# Variants of a nanobody against ribosomal protein bL21

The target is bacterial large ribosomal subunit protein bL21: MKYAIVESGGKQYKAVEGSAIEVDRLSNQPGDQVTLDTVLLVVEDDKVLVGKPTVKGAQVKTTVEEHIKGKKIVVFKYRPKKRIRVKTGHRQQYTRLKVDSILVE

The starting nanobody, numbered sequentially along its chain, is: QVQLVESGGGLVQAGGSLRLSCAASGRTSSIYAMGWFRRAPGKEREFVATIVLSSGITFYTDSVKGRFTISRDHAKNTVSLQMNSLRPEDTAVYYCAAGLDDPDNDKAATISYWGQGTRVTVSA

Here is the predicted structure of the unmutated complex.
């Protein structure tokens, strides 16, 4: 099993070779290749590499599959003096990336 | 040479807590990172958590985020894993691991030392 822990948009993802991850919306179009090079950890069978702070020369090659909207969420605003909650709707946007390969120099 | 000794494993009911400890001895000043891996019956060894000893930066596998906390005691060369809200799926042998700082390799630290493991059993 080969996987990496990558960082994108301040969040960490477990990228398994041959699977997909859903990251915060990127500007790339479906079909584009996106390389994630902020690789924090790589696991390949029994070998484990820990970054200093990143694993230099490691890359996760991905292809954009599609952009997705998440479920509608309710955003509460709290007004302490009035003890009122203000309710607004929001749908977080994501990009699904197929993990094509994990490369380590 | 580094030796790693785990302790704190045992039997606990689901929802309970355990704290694992790993004490490092030998050439400990060269350790860059320490962490925990686990092997459930019939499964491959999987990453659980690591900590970079100098910076305190931590990484967790998704299934344990919010439930497990890795911490260090730099003065004692000890790393602990606080495991809360345990589930039967957390049942495994837990291994302490360490990677040395190699001054000739600035790309990464390779995990090359392993403890003998401590068994954690979470009953339903």
């Amino acid at each position: 099993m080969k996987y990496a822990i990558v960082e994108s948009g301040g969040k960490q993802y477990k990228a398994v070779e041959g699977s997909a991850i859903e990251v915060d919306r990127l500007s790339n179009q479906p079909g584009d290749q996106v390389t994630l090079d902020t690789v924090l950890l790589v696991v390949e069978d029994d070998k484990v590499l820990v970054g200093k702070p990143t694993v230099k020369g490691a890359q996760v090659k991905t292809t954009v599959e599609e952009h997705i909207k998440g479920k509608k969420i309710v955003v509460f605003k709290y007004r302490p003096k009035k003890r009122i909650r203000v309710k607004t709707g929001h749908r977080q946007q994501y990009t699904r990336l197929k993990v094509d390969s994990i490369l380590v120099e | 040479q580094v030796q790693l000794v785990e302790s704190g494993g045992g039997l606990v009911q689901a929802g309970g807590s355990l704290r694992l400890s790993c004490a490092a001895s030998g050439r400990t000043s060269s350790i860059y990172a320490m962490g925990w891996f686990r092997r459930a019956p019939g499964k491959e060894r999987e990453f659980v958590a690591t900590i970079v000893l100098s910076s305190g930066i931590t990484f967790y596998t998704d299934s344990v985020k919010g439930r497990f906390t890795i911490s260090r005691d730099h003065a004692k060369n000890t790393v602990s894993l606080q495991m809360n809200s345990l589930r039967p799926e957390d049942t495994a042998v837990y291994y302490c691991a360490a990677g040395l700082d190699d001054p000739d390799n600035d790309k990464a630290a390779t995990i090359s030392y392993w403890g003998q493991g401590t068994r954690v059993t979470v009953s339903a």

All structures and binding effects here come from computation, not experiment.

1. The starting nanobody is the first template, and this design makes D106N and K107Y in its CDR3 loop. D106 forms a salt bridge with target K56. K107 rests against K56, shares a backbone hydrogen bond with it, and pairs with target E105. The binder bearing both mutations is predicted to stick about as well as the template, which is kept. Both salt bridges disappear, but Y107 retains the packing and backbone bond, which may be enough here.

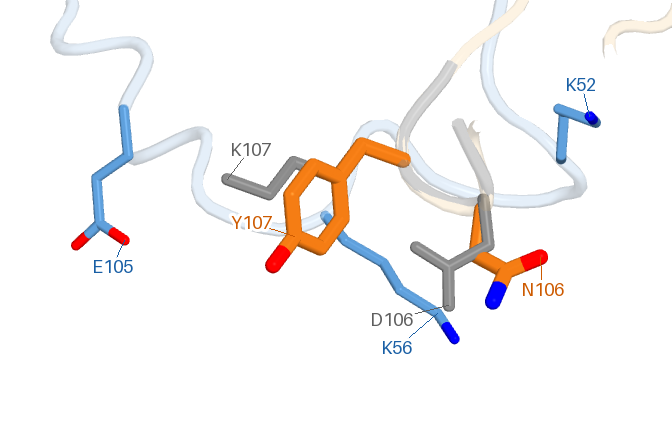
D106N and K107Y, with old side chains in gray, new ones in orange, and target K52, K56 and E105 in blue. Each close-up shows one of several predicted models, with close polar atoms joined by dashes; a bond that most other predictions lack is treated as absent in the text.

2. A108Q and A109W replace two CDR3 alanines. A108 lies against target L49 and V55, while A109 bonds backbone to backbone with target V50. Computed affinity turns out lower, so neither mutation is adopted. The design has no reliably modelled pose, so the cause is unclear and either mutation could be responsible.

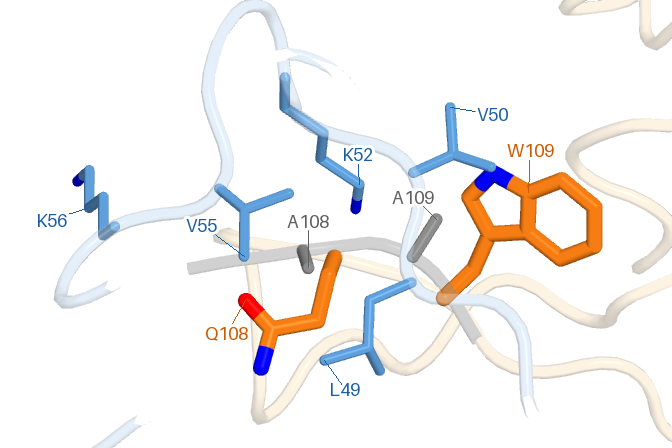
A108Q and A109W beside target L49, V50, K52, V55 and K56.

3. This design combines T58N in CDR2 with D106S. T58 only grazes target Q12, and D106 pairs with target K56. Together the mutations have essentially no effect on predicted binding, and the template stays. N58 still grazes Q12, while S106 brushes target K52 and K56. Two designs have now lost the D106 salt bridge without evident cost, suggesting that it contributes little.

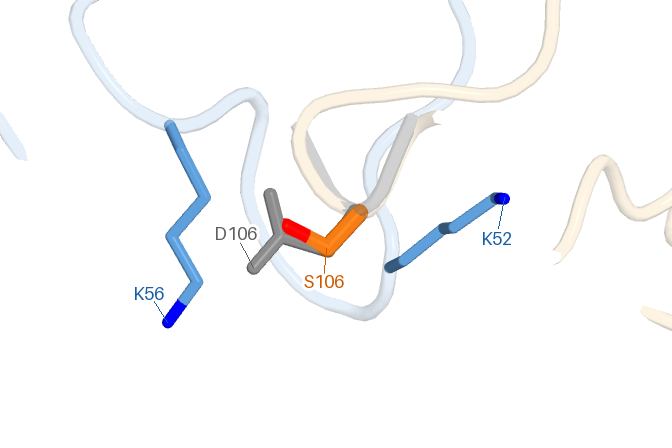
D106S near target K52 and K56.

4. N105P and I111Y both fall in CDR3. N105 makes a backbone hydrogen bond to target K52. I111 sits against target V48 and V50 and bonds to the V48 backbone. The pair weakens modelled affinity and is dropped. No dependable pose emerges. Proline may restrict the loop, or tyrosine may fit poorly against the valines, but this design cannot separate those possibilities.

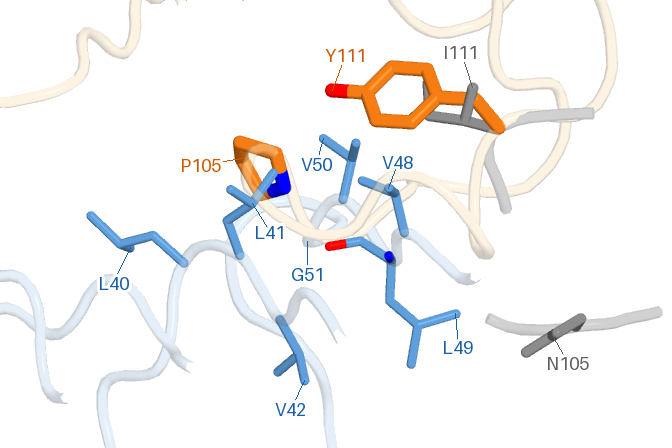
N105P and I111Y laid onto the template's pose, with target L40, L41, V42 and V48 through G51.

5. K107Q and I111R alter the binder lysine that contacts target K56 and E105, and the isoleucine that covers target V48 and V50. Next to the template, this variant is predicted to bind worse, and it is set aside. Its placement is uncertain. A charge against two valines is plausibly costly, although the loss of lysine could also matter.

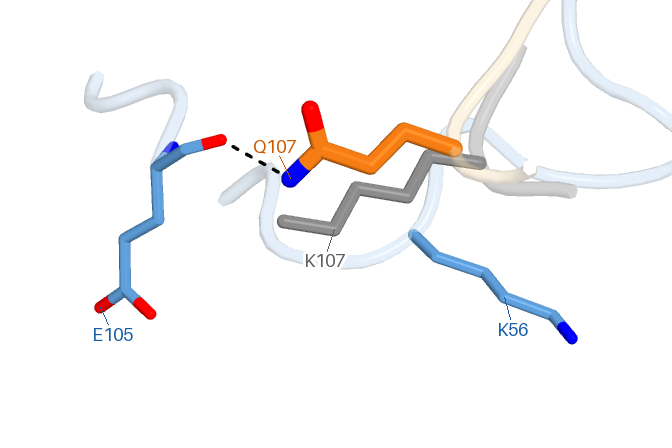
K107Q with target K56 and E105.

6. T110E changes a CDR3 threonine that leans on target L49. We would expect this variant to bind more strongly than the template, and it becomes the new template. E110 keeps the L49 contact and also reaches target K47. The longer side chain probably helps by spanning both residues, and its negative charge may suit the lysine, though no salt bridge is modelled.

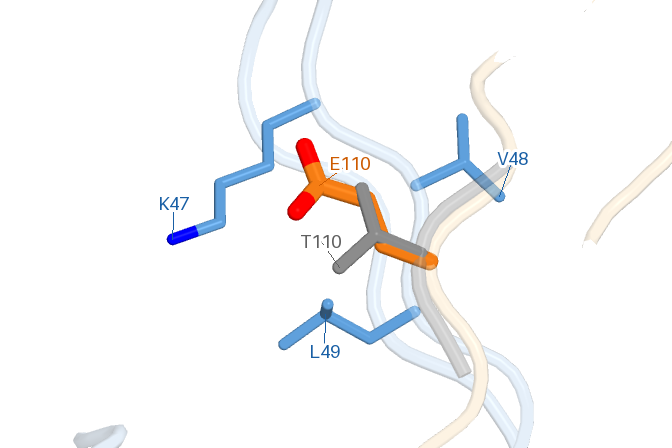
T110E alongside target K47, V48 and L49.

7. A108Y puts an aromatic ring where the binder's alanine meets target L49 and V55. The binder bearing it is predicted to stick better than the template, so Y108 is carried forward with E110. Tyrosine touches the same two residues. Its broad ring likely covers this hydrophobic patch more fully than a methyl group can.

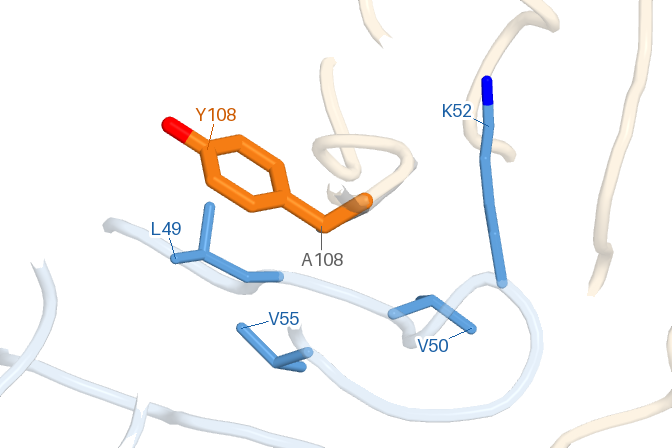
A108Y with target L49, V50, K52 and V55.

8. Y108V exchanges that ring, which lies on target L49 and V55, for a small branched side chain. Predicted affinity turns out far lower, and tyrosine stays. The variant cannot be placed with confidence, so contacts offer no explanation. Valine may lack the reach or shape to cover the patch.

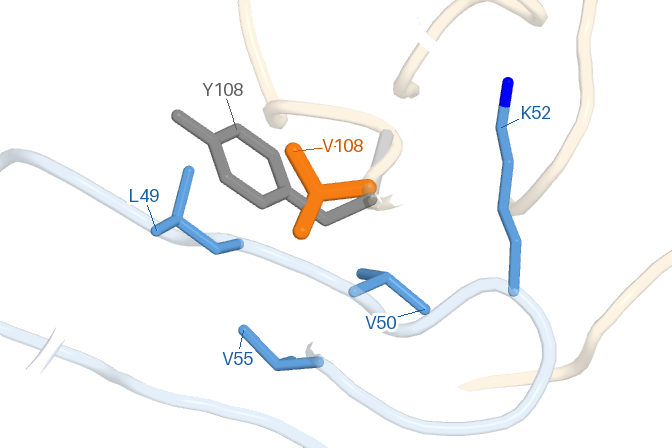
Y108V with target L49, V50, K52 and V55.

9. Y108I sets a somewhat longer branched side chain opposite target L49 and V55, again in place of tyrosine. It greatly weakens computed binding and is not kept. The pose is again unresolved. Hydrophobicity alone seems insufficient: valine and isoleucine both branch next to the backbone, which may be awkward here, and neither offers a flat face.

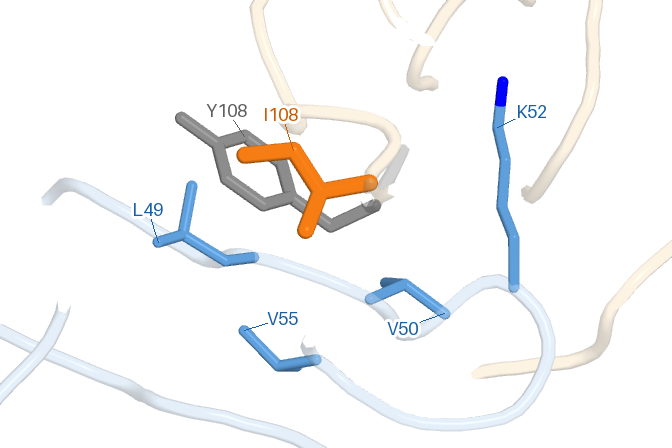
Y108I with target L49, V50, K52 and V55.

10. A109F enlarges the binder alanine whose backbone bonds to target V50. The mutation leaves predicted affinity about as it is, and the template keeps alanine. F109 preserves the bond and adds packing against target V50 and K52, but binder Y32 loses its hydrogen bond to the backbone of target G51. The gain and loss may cancel, so added contacts need not mean a better design.

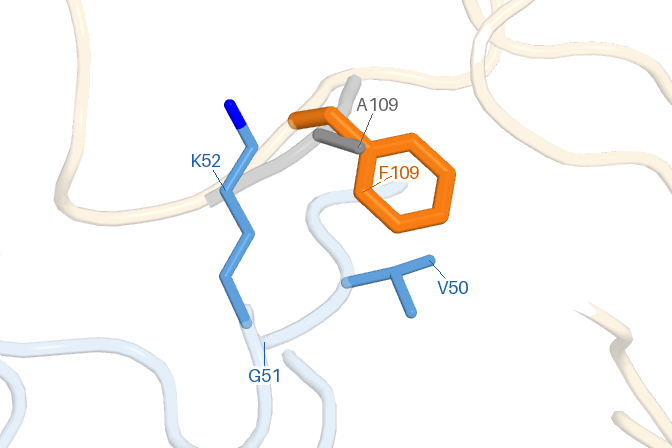
A109F near target V50, G51 and K52.

11. E110D shortens by one carbon the binder side chain that touches target K47 and L49. Next to the template, this variant is modelled to bind far worse, so glutamate remains. D110 holds L49 but loses K47, and a new contact between binder framework residue D62 and target K14 does not make up the difference. Since the charge is unchanged, reach is the likely issue, consistent with threonine also missing K47.

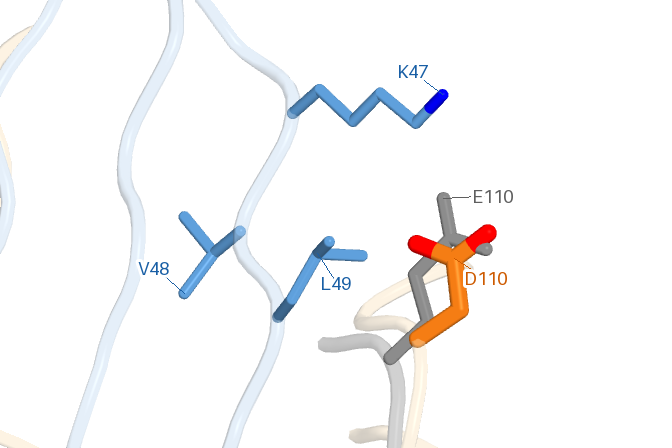
E110D alongside target K47, V48 and L49.

12. This design pairs Y32I in CDR1 with I111M. Y32 bonds to the backbone of target G51 and rests on target K52, while I111 covers target V48 and V50. We would expect binding on par with the template's, and the template is retained. I32 has no lasting target contact, whereas M111 keeps isoleucine's interactions. In the binder framework, F37 gains contact with target D46, F47 with target V48, and D62 forms a salt bridge with target K14. These gains may offset the loss of tyrosine.

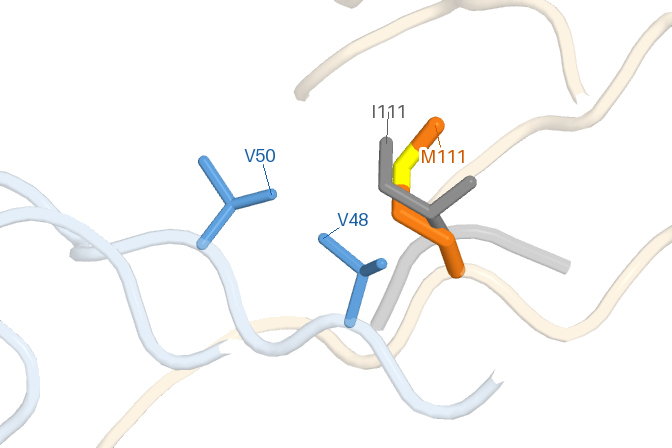
I111M against target V48 and V50.

13. K107Y now appears alone. In this template K107 has its packing and backbone bond with target K56, but no modelled salt bridge to target E105. The binder bearing K107Y is predicted to stick worse, so lysine stays. Y107 makes the same contacts, which therefore do not explain the drop. The mutation was tolerated alongside D106N in the first design, so its effect may depend on its neighbors.

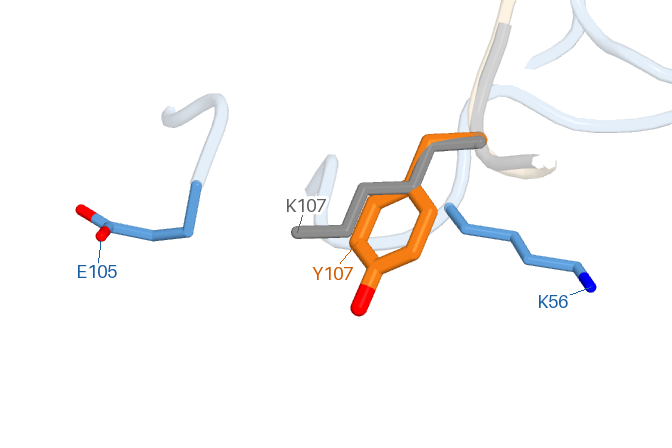
K107Y with target K56 and E105.

14. Y108R replaces the binder's ring on target L49 and V55 with a long, positively charged side chain. Computed affinity turns out much lower, and the template is unchanged. R108 still touches V55 and hydrogen bonds to the backbones of target K56 and E105, but it gives up L49. The new polar bonds apparently cannot replace aromatic cover of the hydrophobic patch.

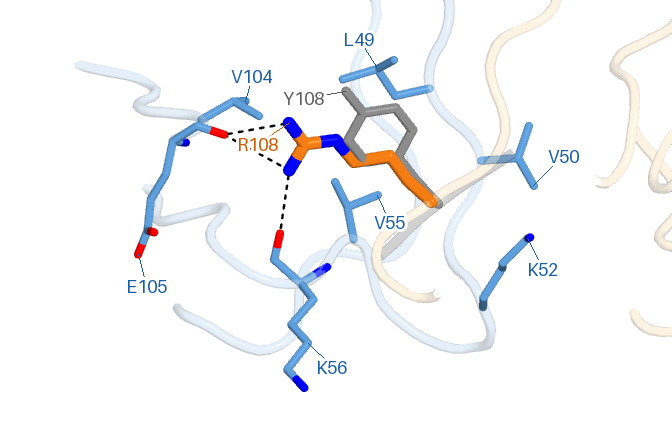
Y108R among target L49, V50, K52, V55, K56, V104 and E105.

15. This design makes D106Y and I111L. In the current template D106 only skims target K52 and K56, and I111 lies on target V48 and V50. The pair improves predicted binding, and both mutations enter the template. Y106 remains peripheral, and L111 keeps the valine contacts and the backbone bond to V48. Elsewhere, binder Y32, F37 and F47 gain packing on target G51, D46 and V48, respectively. Leucine may let the binder settle more closely, but neither mutation can be credited alone.

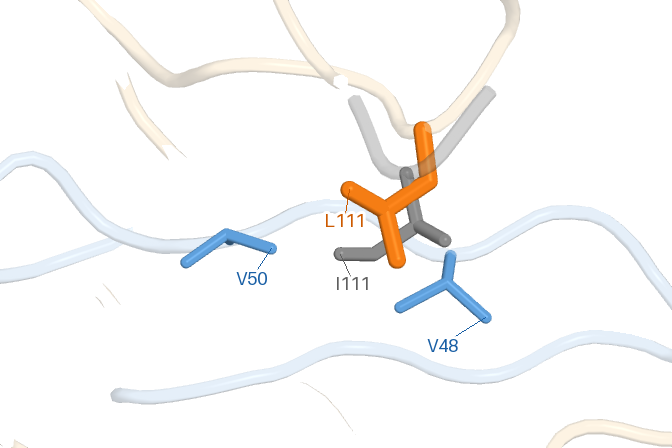
I111L against target V48 and V50.

16. K107Y comes with L111I, a return to isoleucine. Here K107 contacts target K56 and forms a salt bridge with target E105, while L111 covers target V48 and V50. The pair weakens modelled affinity and is not adopted. Both positions keep their packing and backbone bonds, and binder Y32 gains contact with V50, but the salt bridge is lost. K107Y could account for the decline, as it was unfavorable alone, though the change at 111 may contribute.

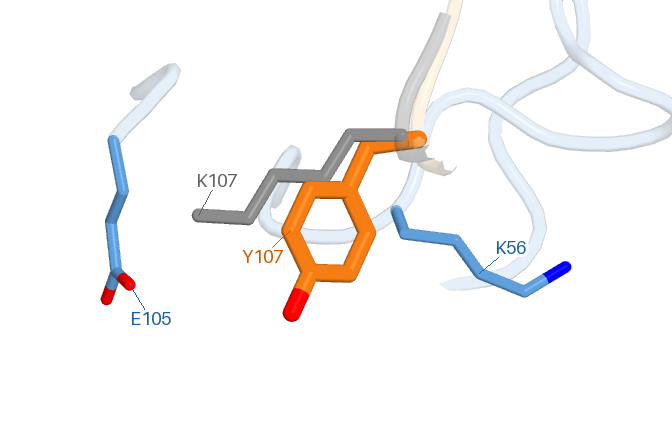
K107Y beside target K56 and E105.

The best design overall is design 15, which carries D106Y, A108Y, T110E and I111L and is predicted to bind far better than the start, with a confidently modelled interface. Its sequence is: QVQLVESGGGLVQAGGSLRLSCAASGRTSSIYAMGWFRRAPGKEREFVATIVLSSGITFYTDSVKGRFTISRDHAKNTVSLQMNSLRPEDTAVYYCAAGLDDPDNYKYAELSYWGQGTRVTVSA

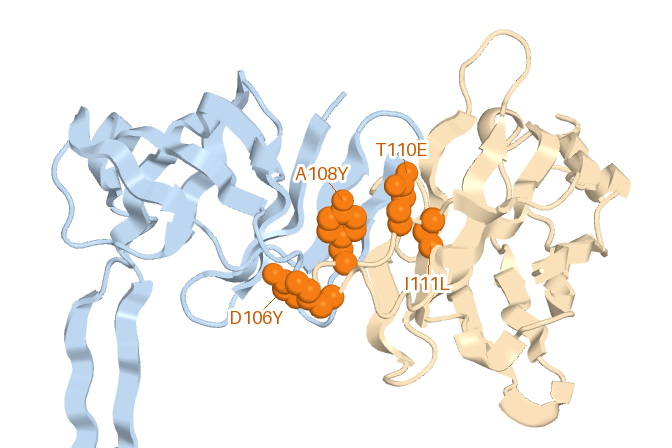
The final complex, with the target in pale blue, the binder in pale orange, and side chains that differ from the start as orange spheres.

The predictions favor a binder whose CDR3 runs along the target from K47 to K56, with binder positions 107, 109 and 111 bonding backbone to backbone with target K56, V50 and V48. The clearest side-chain preferences are tyrosine at 108, covering target L49 and V55, and glutamate at 110, long enough to reach target K47. Lysine is preferred at 107. Position 111 suits a nonaromatic hydrophobic residue against target V48 and V50, with leucine favored when accompanied by Y106. Binder F37, F47 and F59 extend the packing, while R45, D62 and D101 pair with target D46, K14 and K52.

Binder position 106 accepts varied side chains, and 109 tolerates phenylalanine without predicted benefit. The predictions argue most strongly against valine, isoleucine or arginine at 108 and aspartate at 110, and also disfavor tyrosine at 107 in the later templates. Proline at 105, glutamine at 107 or 108, tryptophan at 109, and tyrosine or arginine at 111 deserve caution, although each appears only alongside another mutation.